# Nanobody substitutions against an RCK C-terminal domain-containing protein

Target, an RCK C-terminal domain-containing protein from Streptomycetaceae: MMKALEAPHPKIEIVQVDSAGSDLLAVVVRCLATTQVGARFRCVGRHGRPVDLALAEIRRSPQAVVTEVDPPHGAHFVFTGAGADDLQFKAGDVLRGINPGA

Starting nanobody, numbered sequentially along its chain: QVQLVESGGGLVQAGGSLRLSCAASGFTSGRLLTAWYRQAPGKEREWVAAIISGTGFTRYADSVKGRFTISRDNAKNTVYLQMNSLKPEDTAVYYCNVIELLRGLRSSKYWGQGTQVTVSA

Binding was never measured; all structures and outcomes below were computed by a structure prediction model.

## Step 1: S107D

As a result of S107D, much of the predicted affinity was lost. The binder's CDR3 residue Ser107 had hydrogen-bonded to target Asp18, and the variant could not be placed reliably. A carboxylate facing another would plausibly repel it. The starting design remained the template.

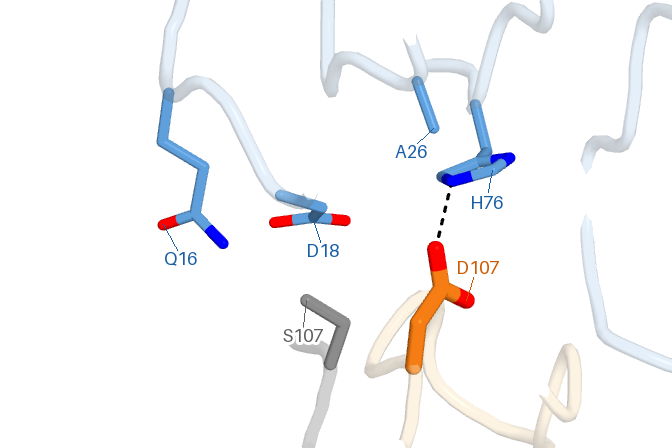
S107D near target Gln16, Asp18 and His76, with the old side chain gray, the new one orange and target residues blue. The close-ups each come from a single predicted structure, whose polar contacts are dashed; a bond that most other predictions lack is treated as absent in the text.

## Step 2: G54S

G54S may have left the binder about as potent as the template, and was not adopted. In CDR2, the backbone hydrogen bond from Gly54 to target Glu57 gave way to a bond from serine, while binder Thr55 lost its backbone bond to that glutamate. The new bond perhaps offset the losses.

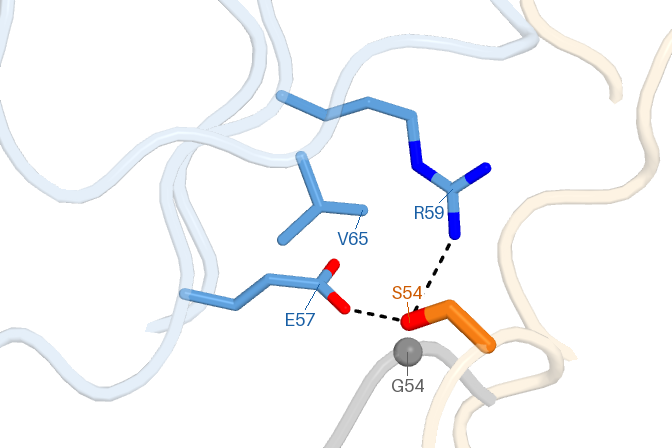
G54S beside target Glu57, Arg59 and Val65.

## Step 3: I52Y

Modeling suggested that, upon I52Y, the binder lost affinity sharply. Ile52 of CDR2 had rested against Glu57 and Val78 on the target's strands. Tyrosine yielded no dependable complex, possibly because its ring was too bulky for that space.

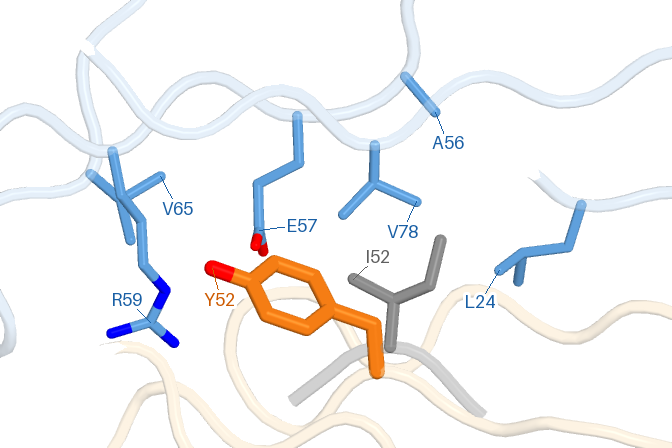
I52Y laid onto the earlier pose, near target Leu24, Glu57 and Val78.

## Step 4: R59N

The prediction marked R59N as probably a far worse binder. The binder's Arg59, in CDR2, had formed a salt bridge with target loop residue Asp23 and lain against Thr80. Short, neutral asparagine could not supply that bridge, and the model found no convincing binding mode.

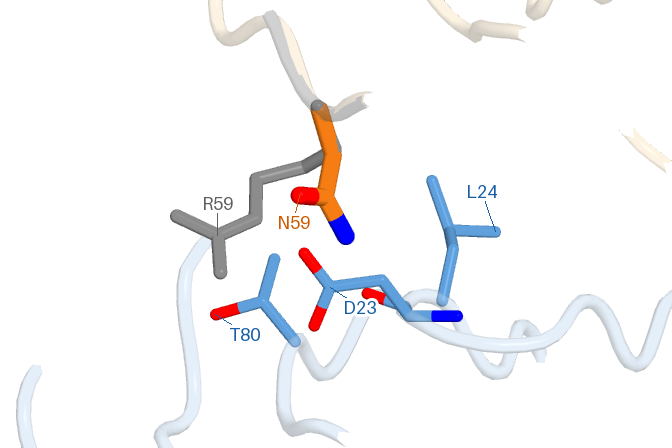
R59N laid onto the earlier pose, near target Asp23, Leu24 and Thr80.

## Step 5: R59K

As for R59K, the binder ended up binding worse in the model, though the drop was smaller than with asparagine. Lysine preserved the positive charge, yet its complex was also uncertain. Target Asp23 seemed to need the reach or forked hydrogen-bonding geometry of arginine as well.

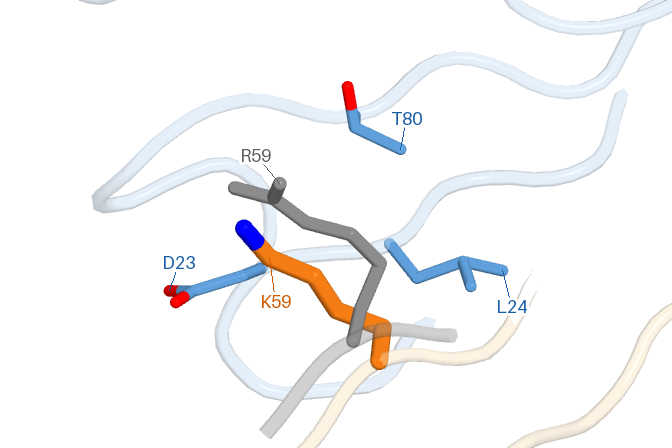
R59K near target Asp23, Leu24 and Thr80.

## Step 6: L33Y

L33Y brought a large loss of predicted affinity. Leu33 in CDR1 had only grazed target Leu24 and Ala26, and the variant had no reliable placement. Even such light contact may have left too little room for a phenol ring.

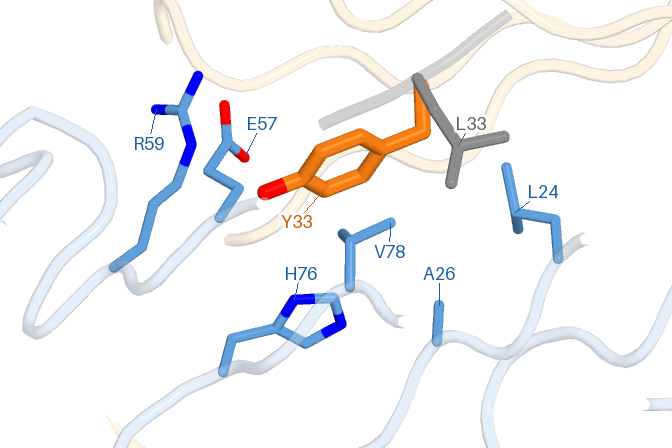
L33Y laid onto the earlier pose, near target Leu24, Ala26 and Val78.

## Step 7: S107N

S107N may have rendered the binder far less potent than the template. The serine's hydrogen bond to target Asp18 gave way to an uncertain complex. Since asparagine is neutral, repulsion could not explain both results here; the small size and hydroxyl of serine probably mattered.

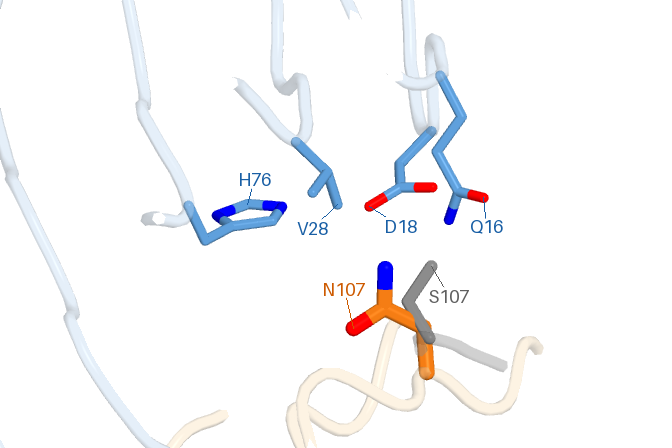
S107N laid onto the earlier pose, near target Gln16, Asp18 and His76.

## Step 8: A50K

Upon A50K, the binder lost much of its modeled affinity. Ala50 of CDR2 had sat at the edge of contact with target Leu24. No trustworthy complex emerged with lysine, whose long, charged side chain likely fitted poorly beside that hydrophobic residue.

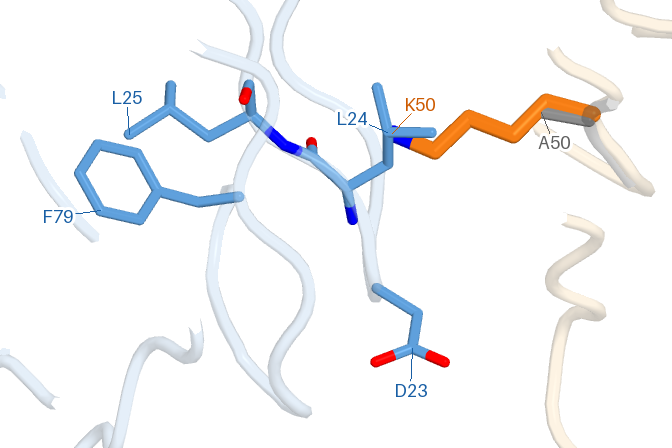
A50K laid onto the earlier pose, near target Asp23, Leu24 and Phe79.

## Step 9: K109N

K109N was predicted to give a better binder and became the template. Lys109 in CDR3 had hydrogen-bonded to the backbone of target Asp18, whereas asparagine only brushed that residue. The bond was apparently dispensable, but the contacts did not explain the gain.

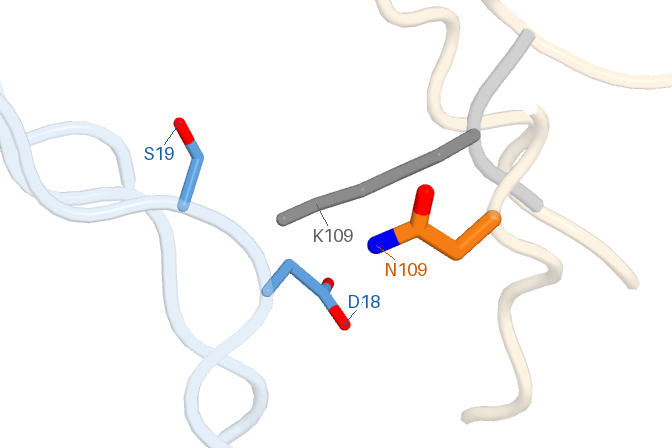
K109N beside target Asp18 and Ser19.

## Step 10: L105N

With L105N, the binder ended up binding far worse in the prediction. Leu105 of CDR3 had covered target Val28, Gly74 and Ala75, and the variant could not be docked with confidence. A polar amide was presumably a poor match for this nonpolar patch.

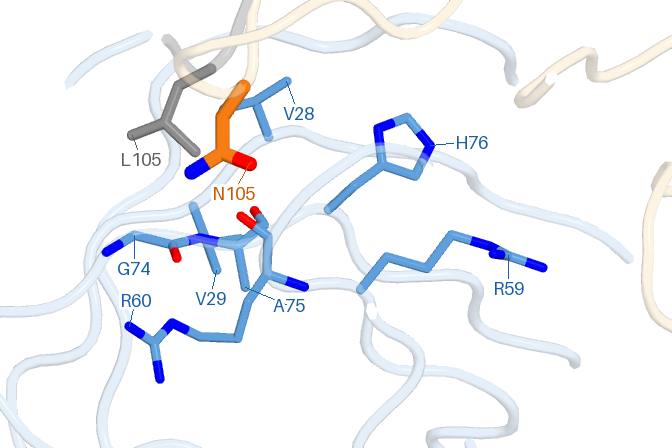
L105N laid onto the earlier pose, near target Val28, Gly74 and Ala75.

## Step 11: R59H

As a result of R59H, computed affinity fell steeply. In the template, binder Arg59 bridged to target Asp23 and leaned on Leu24 and Thr80. Histidine, shorter and mostly uncharged, left the complex in doubt, again pointing to a specific need for arginine.

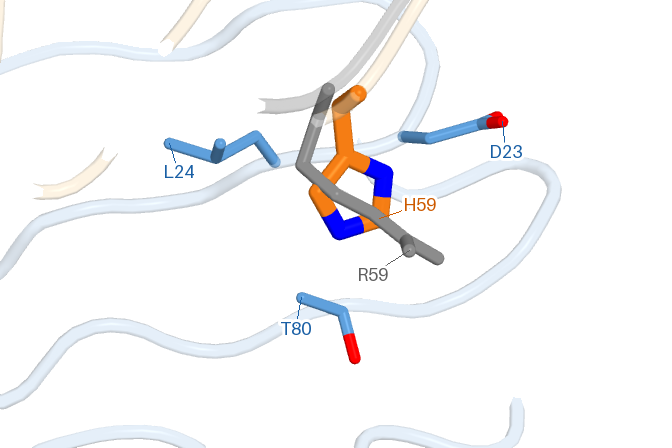
R59H near target Asp23, Leu24 and Thr80.

## Step 12: R103P

R103P may have rendered the binder more potent, and it joined K109N in the template. This CDR3 position made only glancing contact with target Pro62, both before and after. The contacts offered no explanation, although proline might have stiffened the loop in a useful shape.

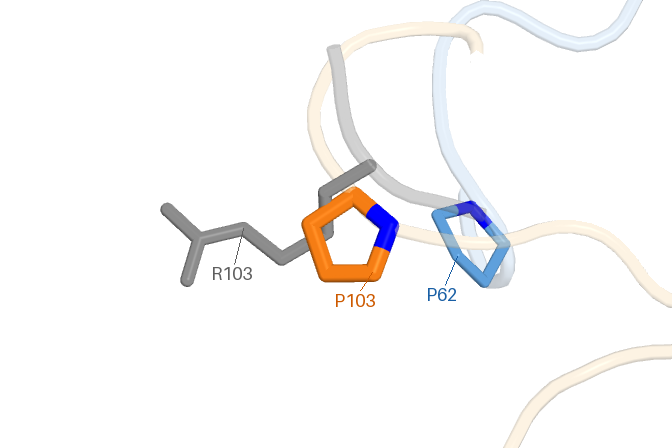
R103P beside target Pro62.

## Step 13: G54A

Modeling suggested that, upon G54A, the binder lost a great deal of affinity. The backbone bond from Gly54 to target Glu57 disappeared, and alanine merely skimmed target Glu57, Arg59 and Val65. Hydrogen bonds from the binder's Arg31 backbone to target Arg59 and from binder Tyr37 to target Ser19 also went, as did Ile52's contact with target Leu24. Because the larger serine had been tolerated, size alone was an unlikely cause; alanine had no hydroxyl to replace the Glu57 bond.

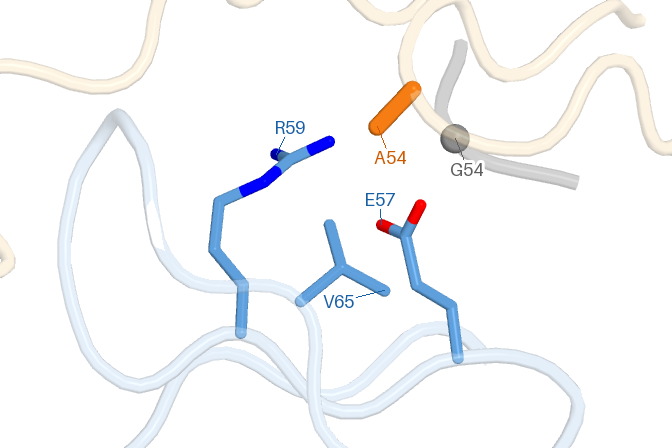
G54A beside target Glu57, Arg59 and Val65.

## Step 14: L32Y

The model marked L32Y as probably a much worse binder. Leu32 in CDR1 had contacted target Val78, and tyrosine reached target Arg59 and His76 too. In CDR2, Ser53 gained a backbone bond to target Arg59, Thr55 a bond to Glu57, and Phe57 a contact with Thr80. However, binder Arg31 lost its backbone bond to target Arg59, and Ile52 left target Leu24 and Glu57. The ring seemed to gain its contacts by unseating its neighbors.

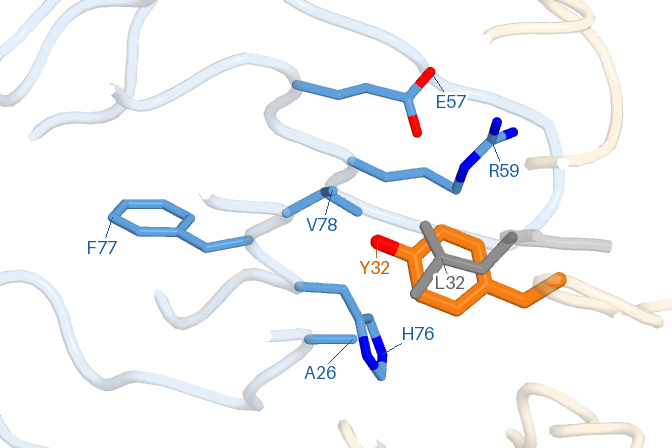
L32Y near target Arg59, His76 and Val78.

## Step 15: R59K

As for R59K, now made on the template carrying K109N and R103P, the binder ended up far worse in predicted binding. This time the complex could be interpreted: lysine still touched target Thr80 but lost both the salt bridge and the packing with Asp23. This supported the inference that charge alone was insufficient.

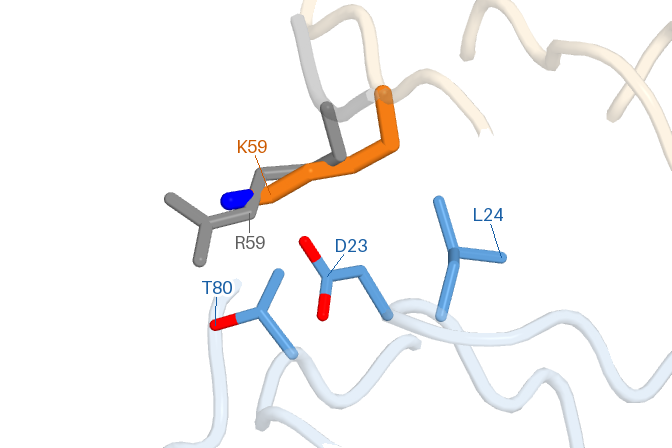
R59K near target Asp23, Leu24 and Thr80.

## Step 16: R106L

R106L cost the binder much of its predicted affinity. Arg106 of CDR3 had made only marginal contact with target His76, yet leucine left the binding mode unresolved. So slight a contact did not account for the loss.

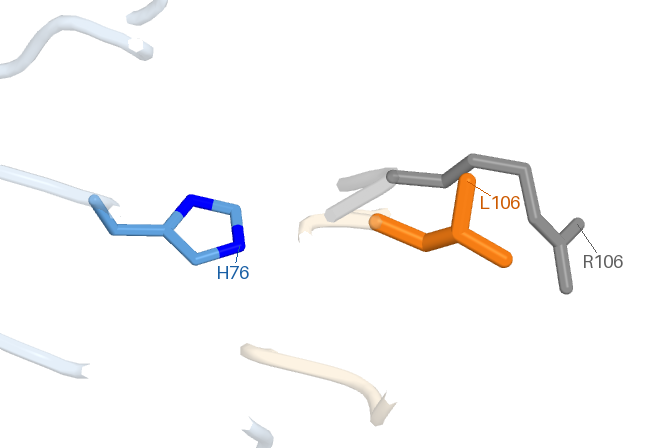
R106L laid onto the earlier pose, near target His76.

## Step 17: R31I

R31I may have made the binder more potent than the template, and it was carried forward. This CDR1 position bonded to target Arg59 through its backbone, so isoleucine kept the interaction. Binder Tyr37 lost its bond to target Ser19, and Ile99 its contact with Asp18. These changes did not explain the gain, though removing a positive charge near a target arginine may have helped.

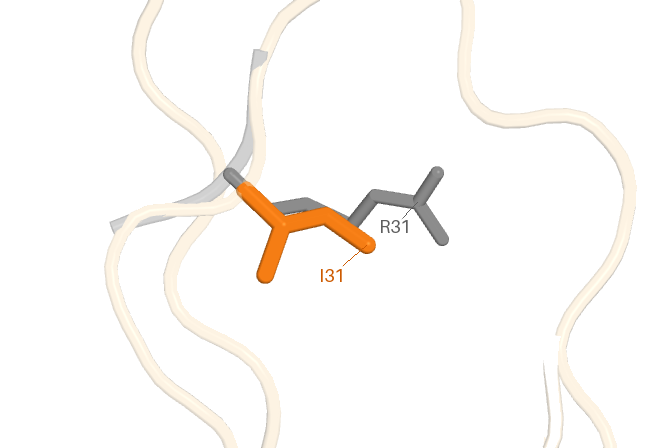
R31I, with no target residue close enough to be drawn.

## Step 18: I52L

Modeling suggested that, upon I52L, the binder retained its affinity, and the template stayed unchanged. Leucine kept the contacts with target Glu57 and Val78 but not Leu24. Binder Arg59 picked up Leu24, and Thr55 gained a hydrogen bond to Glu57. Taken with I52Y, this implied a site suited to a medium-sized aliphatic side chain.

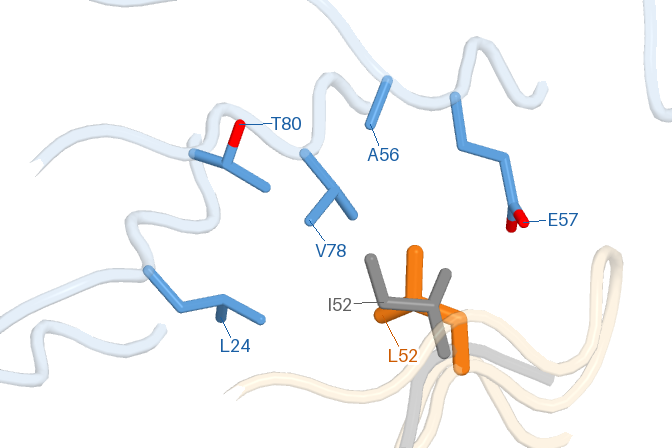
I52L near target Leu24, Glu57 and Val78.

## Step 19: L101W

L101W was predicted to give a far worse binder. Leu101 in CDR3 had nestled against target Arg59, Pro62 and His76. Tryptophan exchanged Arg59 for Arg60 and Ser61 and added a hydrogen bond to His76. Binder Leu32 gained contacts with target Arg59 and His76, and Ile99 with Asp18, but binder Arg59 lost its packing against Asp23. The bulky indole may have shifted the binder from its preferred fit.

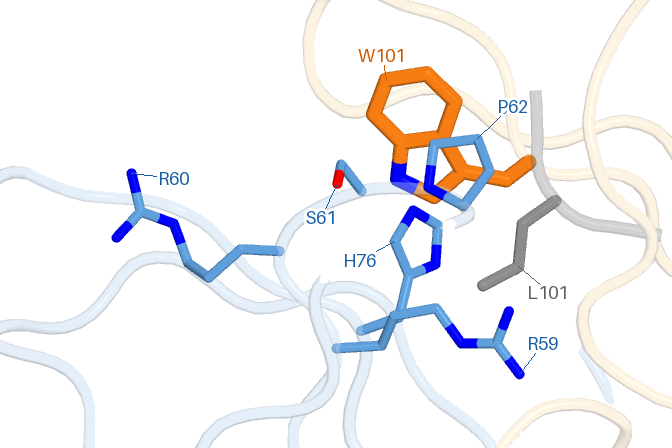
L101W near target Arg59, Arg60, Ser61, Pro62 and His76.

## The final design: R31I, R103P and K109N

The best design came from step 17. It had a confidently modeled interface and was predicted to bind far better than the starting nanobody.

Final sequence: QVQLVESGGGLVQAGGSLRLSCAASGFTSGILLTAWYRQAPGKEREWVAAIISGTGFTRYADSVKGRFTISRDNAKNTVYLQMNSLKPEDTAVYYCNVIELLPGLRSSNYWGQGTQVTVSA

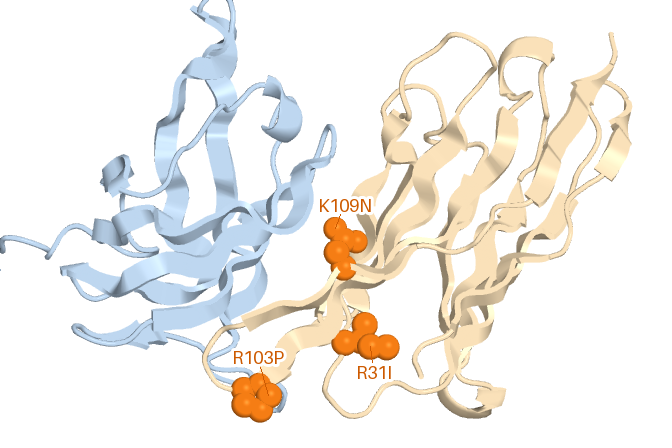
The final complex, with the target pale blue, the binder pale orange and the side chains of R31I, R103P and K109N as orange spheres.

## What the predictions favored against this target

The predictions favored specific polar partners for the target's acidic residues: arginine at binder position 59 for Asp23, serine at 107 for Asp18, and glycine or serine at 54 for Glu57. Backbone bonds from binder Thr55 to Glu57 and from position 31 to target Arg59 completed this network.

Nonpolar target surfaces were best matched by medium-sized aliphatic side chains: Leu32 and isoleucine or leucine at 52 over Val78, Leu101 by Pro62 and His76, and Leu105 over Gly74 and Ala75. The binder's Trp47 against target Gly21 to Leu24, Phe57 against Ala56 and Ile99 against Ser19 also contributed contacts but were never varied.

The models disfavored large aromatic rings at binder positions 32, 33, 52 and 101, even where they added contacts, along with lysine at 50, alanine at 54, asparagine at 105 and every replacement tried at 59 and 107. All the predicted gains came from replacing peripheral basic side chains, giving Ile31, Pro103 and Asn109. That pattern did not extend to R106L, so the predictions favored keeping Arg106.